Designing a nanobody against a MarR-type helix-turn-helix protein

The target was an HTH marR-type domain-containing protein from Actinomycetota, possibly a single domain of it. The site lay mostly on helices, where hydrophobic side chains sat among charged ones.

Target sequence: MELTVLFDQLVRFETELWNAVDARLRRDFQLPLARFEPMKAIDEVPSCRVQDIAARLSITIGGTSKLVDRIESAGHCRRVANPRDRRSSLIELTPRGRRLLVEAGRAFDEELATRIGSAVTPRQLAQFTSVLERLRAHSAAVDGPGPLTAAAAGRSDIA

Starting nanobody (VHH): EVQLVESGGGLVQPGGSLRLSCAASGFTDDYYTIAWFRQAPGKEREGVSGIIISQGITYYADSVKGRFTISSDNAKNTVYLQMNSLRPEDTAVYYCARDLSPRFGRLDDVFYDYWGKGTLVTVSS

Predicted complex (target, then binder):
């Protein structure tokens, strides 16, 4: 398989998968996948700040701040005072936001099981995952000589 | 420096057509997405359509599927949005935008780094 064909297949599959999951979450929860992803990050990152979300999702700090505003406006998160740094806020899910994350997370997992899990064997999936991990580690090495905080280092220079 | 300049907006009656153009310059990469967004008064900016330049892969918001077509002319560094069967609900300022950090199929404005100034489309009888 030529690398250009592989690249095209990766782009097409990622696009199709994103659109399928996004359509499911919008249909069932009125929740764009683009908002589900930051909500996951808020739940997973202790003492979560906008820059932590931006780093995790490889998007700009300014774009992330707008996403947080939209999530907060919908009642799913809130900004709270950061006792360690007056220039930034901590971000926490509300009880409504946490319940939505759990329910949407089940639908997310179901869609992945349908689109990926049912299409390949567990062995094929493990092999694919291993290859992806190698490729991502190599890409990080090509970009810089030391350990990277991948999203923060790469994204903040653009915005 | 990337620059994006929209053109082709105007006043049109319901059922009419317009073609928007987005002229892009300052590109050093062949791998990026150009997308059209729109913002009606009092509404959030919403994604309309996008194209991945190197692959020609296109995507559309449900509200415009079958009516709008995105295309590119890479020799002219220009992306077009052909808008047919226009409705009053299509009235908005239309922006083109570019994403160098490709999250394909994304019609959410937070993924786009560079923006044009917009062109007004009014659909009114």
């Amino acid at each position: 398989m030529e690398l250009t064909v592989l690249f095209d297949q990766l782009v097409r599959f990622e696009t199709e998968l994103w659109n399928a999951v996004d359509a499911r979450l919008r249909r069932d929860f009125q929740l764009p996948l683009a908002r589900f992803e930051p909500m996951k990050a808020i739940d997973e990152v202790p003492s979560c700040r906008v820059q932590d979300i931006a780093a995790r999702l490889s998007i700009t700090i300014g774009g992330t701040s707008k996403l947080v505003d939209r999530i907060e406006s919908a009642g799913h998160c809130r900004r709270v005072a950061n006792p360690r740094d007056r220039r930034s806020s901590l971000i926490e899910l509300t009880p409504r936001g946490r319940r939505l994350l759990v329910e949407a997370g089940r639908a997310f997992d179901e869609e992945l099981a349908t689109r990926i899990g049912s299409a390949v064997t567990p062995r094929q999936l493990a092999q694919f995952t291993s290859v992806l991990e190698r490729l991502r580690a190599h890409s990080a090495a090509v970009d810089g000589p030391g350990p990277l905080t991948a999203a923060a280092a790469g994204r903040s220079d653009i915005a | 420096e990337v620059q994006l300049v929209e053109s082709g907006g105007g006043l049109v009656q319901p059922g009419g057509s317009l073609r928007l153009s987005c002229a892009a310059s300052g590109f050093t990469d062949d791998y990026y997405t150009i997308a059209w967004f729109r913002q009606a008064p009092g509404k959030e900016r919403e994604g309309v359509s996008g194209i991945i330049i190197s692959q020609g892969i296109t995507y559309y918001a449900d509200s415009v599927k079958g009516r709008f077509t995105i295309s590119s002319d890479n020799a002219k560094n220009t992306v077009y949005l052909q808008m047919n069967s226009l409705r009053p609900e299509d009235t908005a300022v239309y922006y083109c935008a570019r994403d160098l950090s490709p999250r394909f199929g994304r019609l959410d404005d937070v993924f786009y780094d560079y923006w044009g100034k917009g062109t007004l489309v009014t659909v009114s009888s």

All structures and outcomes here were computed by prediction, and none was measured. Residues are numbered sequentially along each chain, not by an antibody scheme.

At the start, CDR3 supplied most of the interface. Its F104 lay against target V11, V110 against target G63 and L67, and F111 against target W18, A34 and I59. Binder R106, D108 and D109 formed salt bridges with target E14, R26 and R70, respectively. In CDR2, Q55 rested on target F7 and I57 on target V11 and R12, while framework E44 paired with target R35. Each mutant was made from the working design, the best binder sequence up to that point.

1. G105Y, in CDR3, ranked lower than the start. The glycine had only grazed target T15, W18 and N19, and the mutant could not be placed with confidence. A tyrosine ring may have been too large so near the helix.

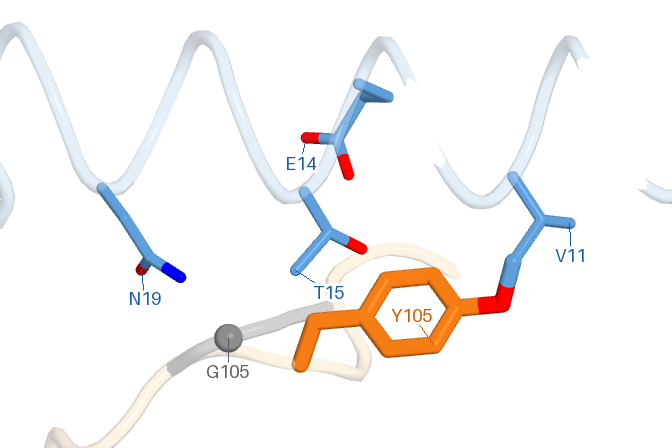
G105Y is shown with the old residue in gray, the new one in orange, and target V11, E14, T15 and N19 in blue. Throughout, dashed lines are the polar contacts of just the one model drawn; only those that persist from model to model count as bonds in the text.

2. F104G with G105A gave a predicted gain and became the working design. Binder position 104 gave up its packing on target V11 for a light touch on E14 and T15, while A105 brushed the same residues as the glycine had. These contacts did not explain the gain, and neither change was tested alone.

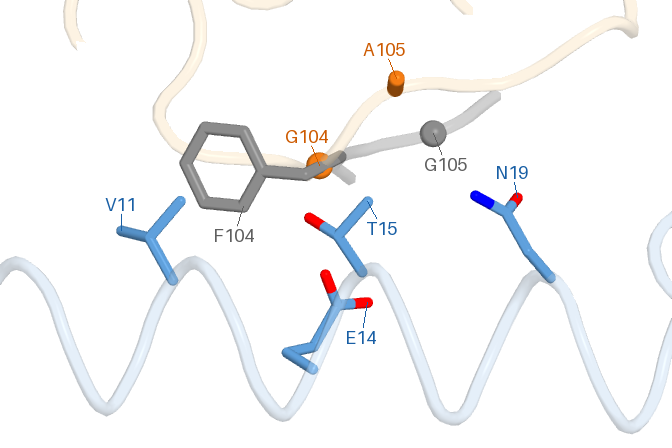
F104G and G105A are shown beside target V11, E14, T15 and N19.

3. F111Y, in CDR3, was disfavored by the calculation. The ring still lay on target W18 and I59 but no longer on A34, suggesting that a hydroxyl suited this hydrophobic patch poorly.

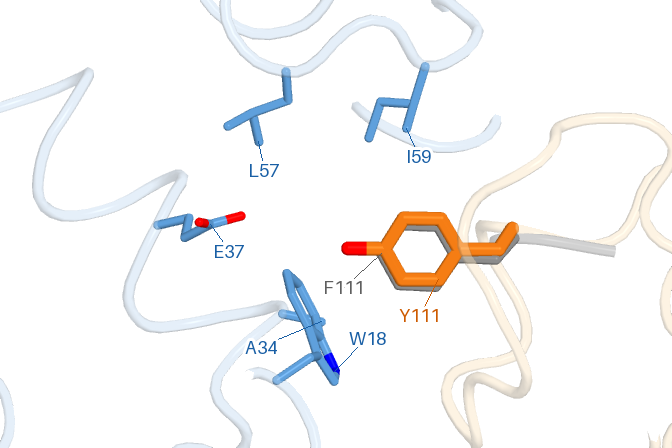
F111Y is shown among target W18, A34, E37, L57 and I59.

4. I57A, R103F and F111Y together ranked far lower, with no reliable pose. Binder I57 had packed against target R12, and R103 had hydrogen-bonded to the backbone of target S58. Shortening one side chain and removing the other's hydrogen-bond donors may have added to the cost of F111Y.

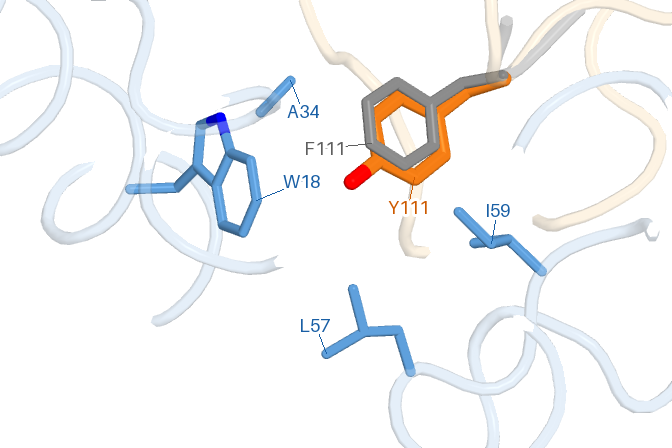
F111Y is shown with target W18, A34, L57 and I59.

5. I57V, S101K and L107W brought a large predicted gain, and all three were carried forward. Binder L107 had scarcely reached target R26, whereas W107 packed against R26 and P32 and hydrogen-bonded to D22, as an indole's broad face and NH allow. V57 lay on target T15 instead of R12, and K101 made slight contact with target S58, where the serine had held no steady partner.

The pose also shifted. Binder E44 and D62 gained salt bridges to target R70 and R26, respectively, and A105 gained a backbone hydrogen bond with target W18. Binder D108 escaped the like charge of target D22, while R103 lost its bond to target S58 and R106 its bridge to target E14. The tryptophan was a plausible contributor, but no mutant isolated it.

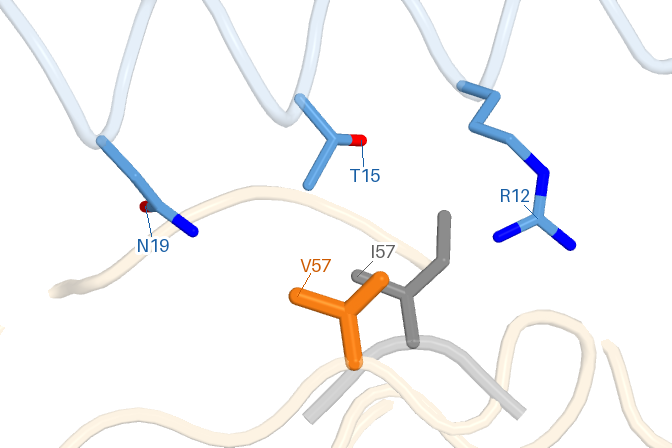
I57V is shown near target R12, T15 and N19.

6. With I52V, P102I and V110M, predicted affinity fell sharply. In CDR2, I52 had rested on target T15. In CDR3, P102 had skimmed target V11 and T15, and V110 had fitted against target G63 and K66. No dependable pose emerged, so lost packing, altered loop shape and crowding all remained possible causes.

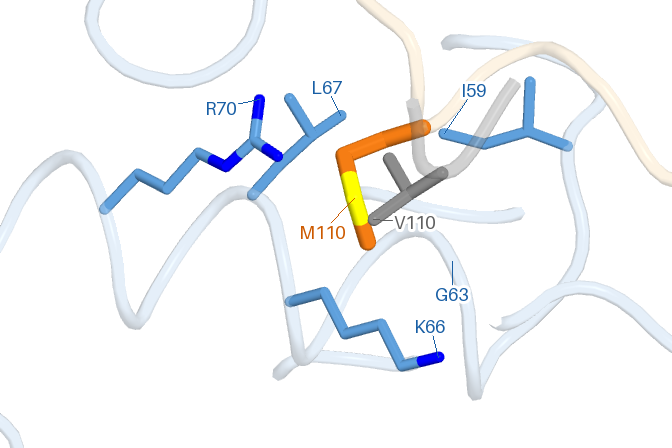
V110M is shown with target I59, G63, K66, L67 and R70.

7. The mutant carrying V57E and D108T was expected to be a much weaker binder. Binder V57 had packed against target T15, and D108 had bridged target R35 and R70 while lying against L67. The new pose was uncertain, but removing an acid from between two arginines could have been costly, as could putting a charge at a packing position.

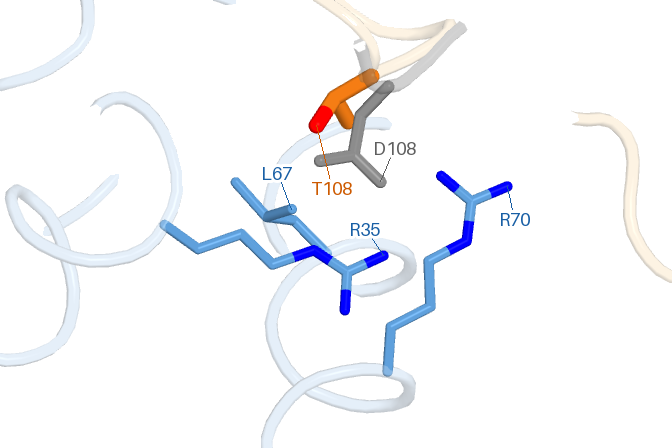
D108T is laid onto the earlier design's pose beside target R35, L67 and R70.

8. Q55R, A105N and D108G were strongly disfavored and left the pose unresolved. Binder Q55 had packed against target V11 and R12, with a backbone hydrogen bond to R12 and another hydrogen bond to T15. A105 had made backbone hydrogen bonds with target W18 and N19. Repulsion from target R12, extra bulk at 105 or the missing acid at 108 might each have contributed.

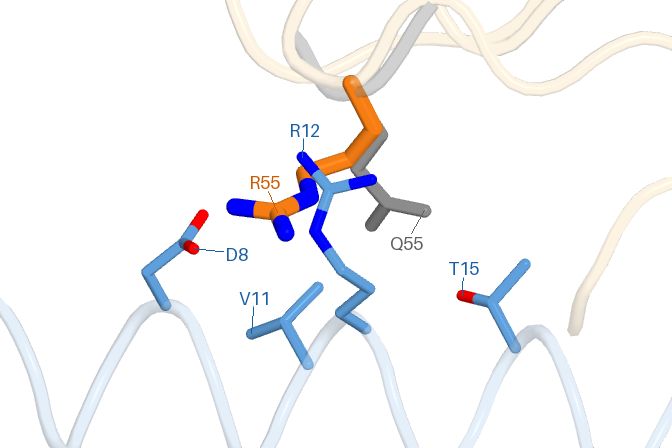
Q55R is laid onto the earlier design's pose near target D8, V11, R12 and T15.

9. V57T, K101H and D108Y produced a large predicted loss, again without a trustworthy pose. The changes affected the residues next to target T15 and S58 and removed the partner of target R35 and R70. Every mutant lacking binder D108 fared badly, which suggested that its charge mattered, although each carried other changes.

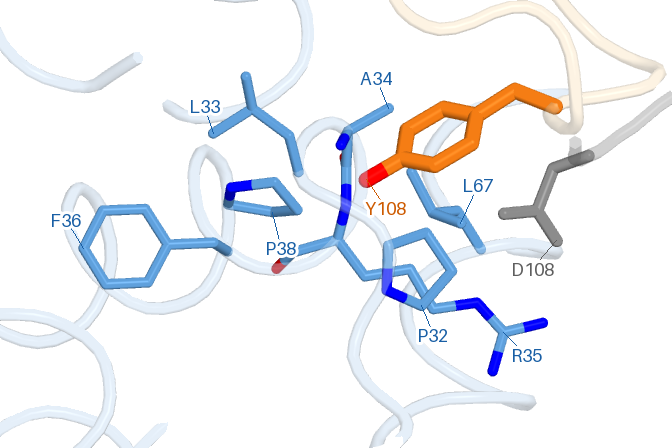
D108Y is laid onto the earlier design's pose among target residues including P32, A34, R35 and L67.

10. D109S alone ranked far lower. This CDR3 aspartate had formed salt bridges with target K66 and R70, and without it the nanobody was not confidently placed. A neutral serine presumably could not complement that basic patch.

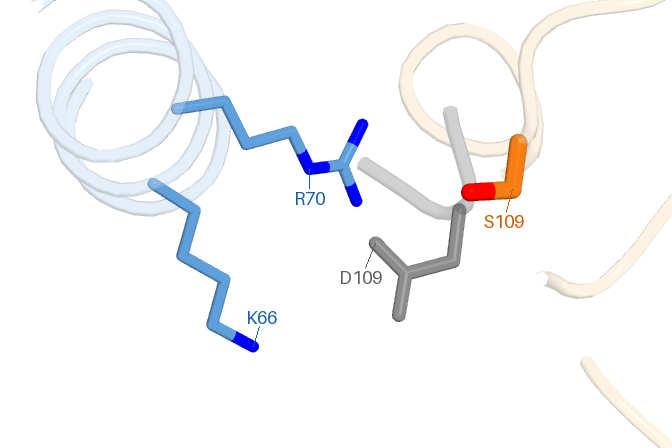
D109S is shown with target K66 and R70.

11. R103W lowered predicted affinity steeply and gave no reliable pose. Binder R103 had only brushed target T15, so its contacts did not account for the size of the loss.

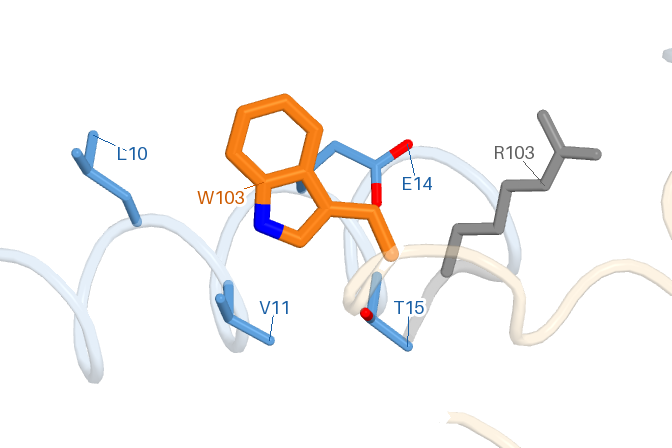
R103W is shown near target L10, V11, E14 and T15.

12. Q55V with A105G was strongly disfavored. Binder V55 kept the packing on target V11 and R12 and the backbone bond to R12, but lost the hydrogen bond to T15. G105 retained the backbone bonds with target W18 and N19. Elsewhere, binder E44 and D62 lost their bridges to target R70 and R26, and W107 came away from target P32. This mutant alone could not show which change was responsible.

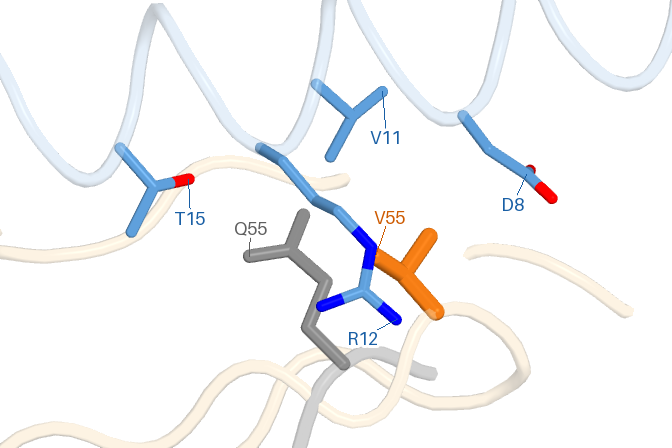
Q55V is shown beside target D8, V11, R12 and T15.

13. A105G by itself caused a large predicted loss. The alanine had made backbone bonds with target W18 and N19, and the glycine mutant had no dependable pose. Since glycine can make those bonds too, the methyl group may have served to steady the loop. This change could have sufficed to explain mutant 12.

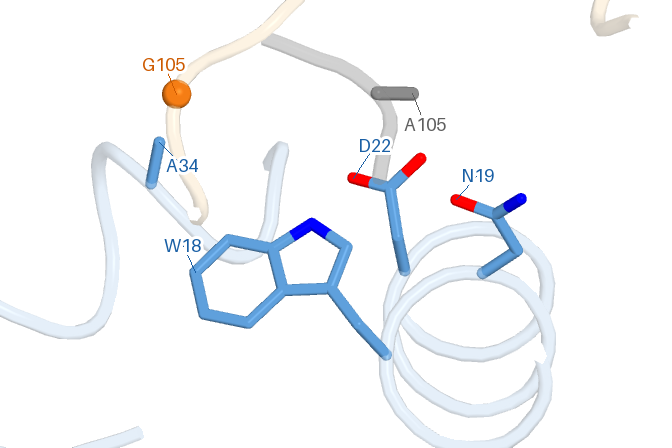
A105G is laid onto the earlier design's pose with target W18, N19, D22 and A34.

14. R106S was expected to give a weaker binder. The long CDR3 arginine had lain against target W18, whereas serine found no lasting contact. Binder R103 moved onto W18, apparently without making up the difference, and D108 lost its packing on target L67.

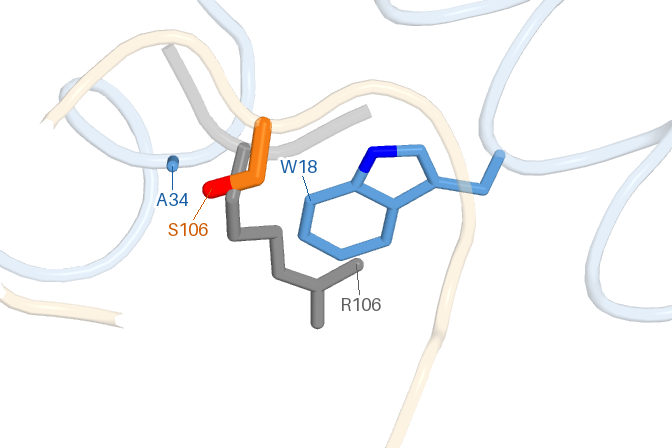
R106S is shown with target W18 and A34.

15. I52T with F111H ranked far lower and could not be placed reliably. Binder I52 had packed against target T15, and F111 against target A34, I59 and L67. Both replacements were more polar and probably suited these contacts less well, though their effects were not separated.

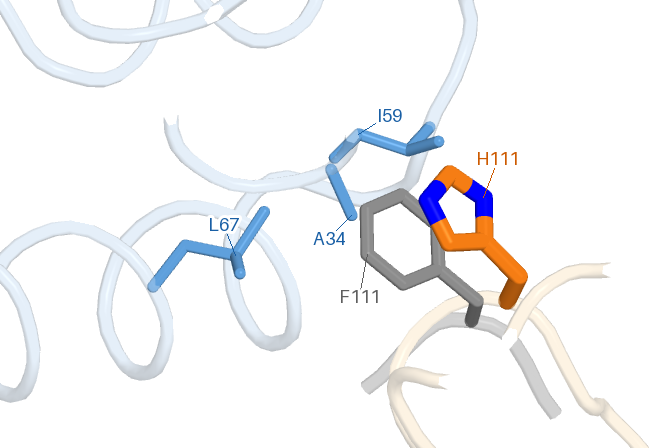
F111H is shown among target A34, I59 and L67.

16. With Q55V alone, predicted affinity rose, and the change was kept. Valine gave up the hydrogen bond to target T15 but preserved the packing on V11 and R12 and the backbone bond to R12. In CDR1, Y31 gained a hydrogen bond to target D8 and packing on V11, while binder V57 gained contact with target E16. The smaller side chain may have let these loops settle against the helix. The result also pointed to A105G as the liability in mutant 12.

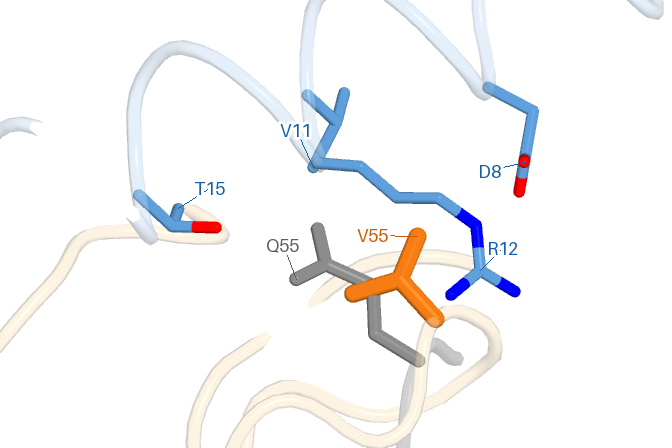
Q55V is shown with target D8, V11, R12 and T15.

Mutant 16 was the best design overall. It carried Q55V, I57V, S101K, F104G, G105A and L107W, ranked far higher than the start, and had a confidently predicted interface.

Final sequence: EVQLVESGGGLVQPGGSLRLSCAASGFTDDYYTIAWFRQAPGKEREGVSGIIISVGVTYYADSVKGRFTISSDNAKNTVYLQMNSLRPEDTAVYYCARDLKPRGARWDDVFYDYWGKGTLVTVSS

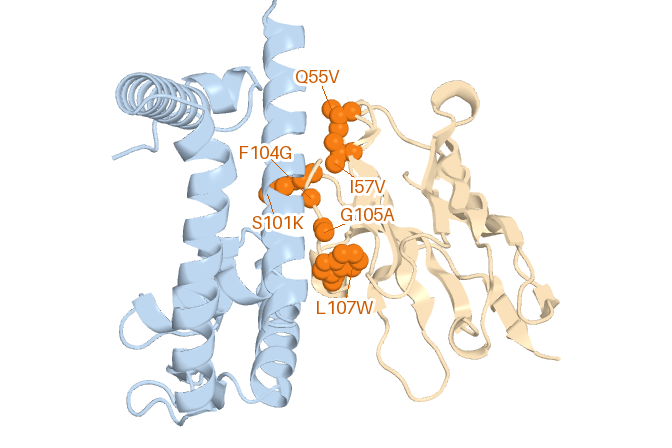
The whole final complex is shown with the target in pale blue, the binder in pale orange, and side chains that differ from the start as orange spheres.

Against this target, the predictions favored a CDR3 that combined acids with hydrophobic packing. Binder D108 met target R35 and R70, and D109 also paired with R70, with the most direct evidence for an acid at 109. Beside them, the favored design placed a compact V110 on target G63 and K66 and a nonpolar aromatic F111 on target A34, I59 and L67. A long R106 covered target W18, and W107 spanned target D22, R26 and P32, with framework D62 also engaging R26. At binder position 105, alanine was preferred to glycine beside target W18 and N19.

Along the target helix from F7 to N19, the favored design used aliphatic side chains at binder positions 52, 55 and 57, supported by Y31, Y59 and P102, and valine was preferred to glutamine at 55. The predictions argued against neutralizing binder D109, shortening R106 to serine, adding a hydroxyl to F111, or placing tryptophan at 103 or tyrosine at 105, although the tyrosine changes were isolated only before the pose shifted. Replacing I52, P102, D108 or V110 was also disfavored, but was tested only alongside other changes.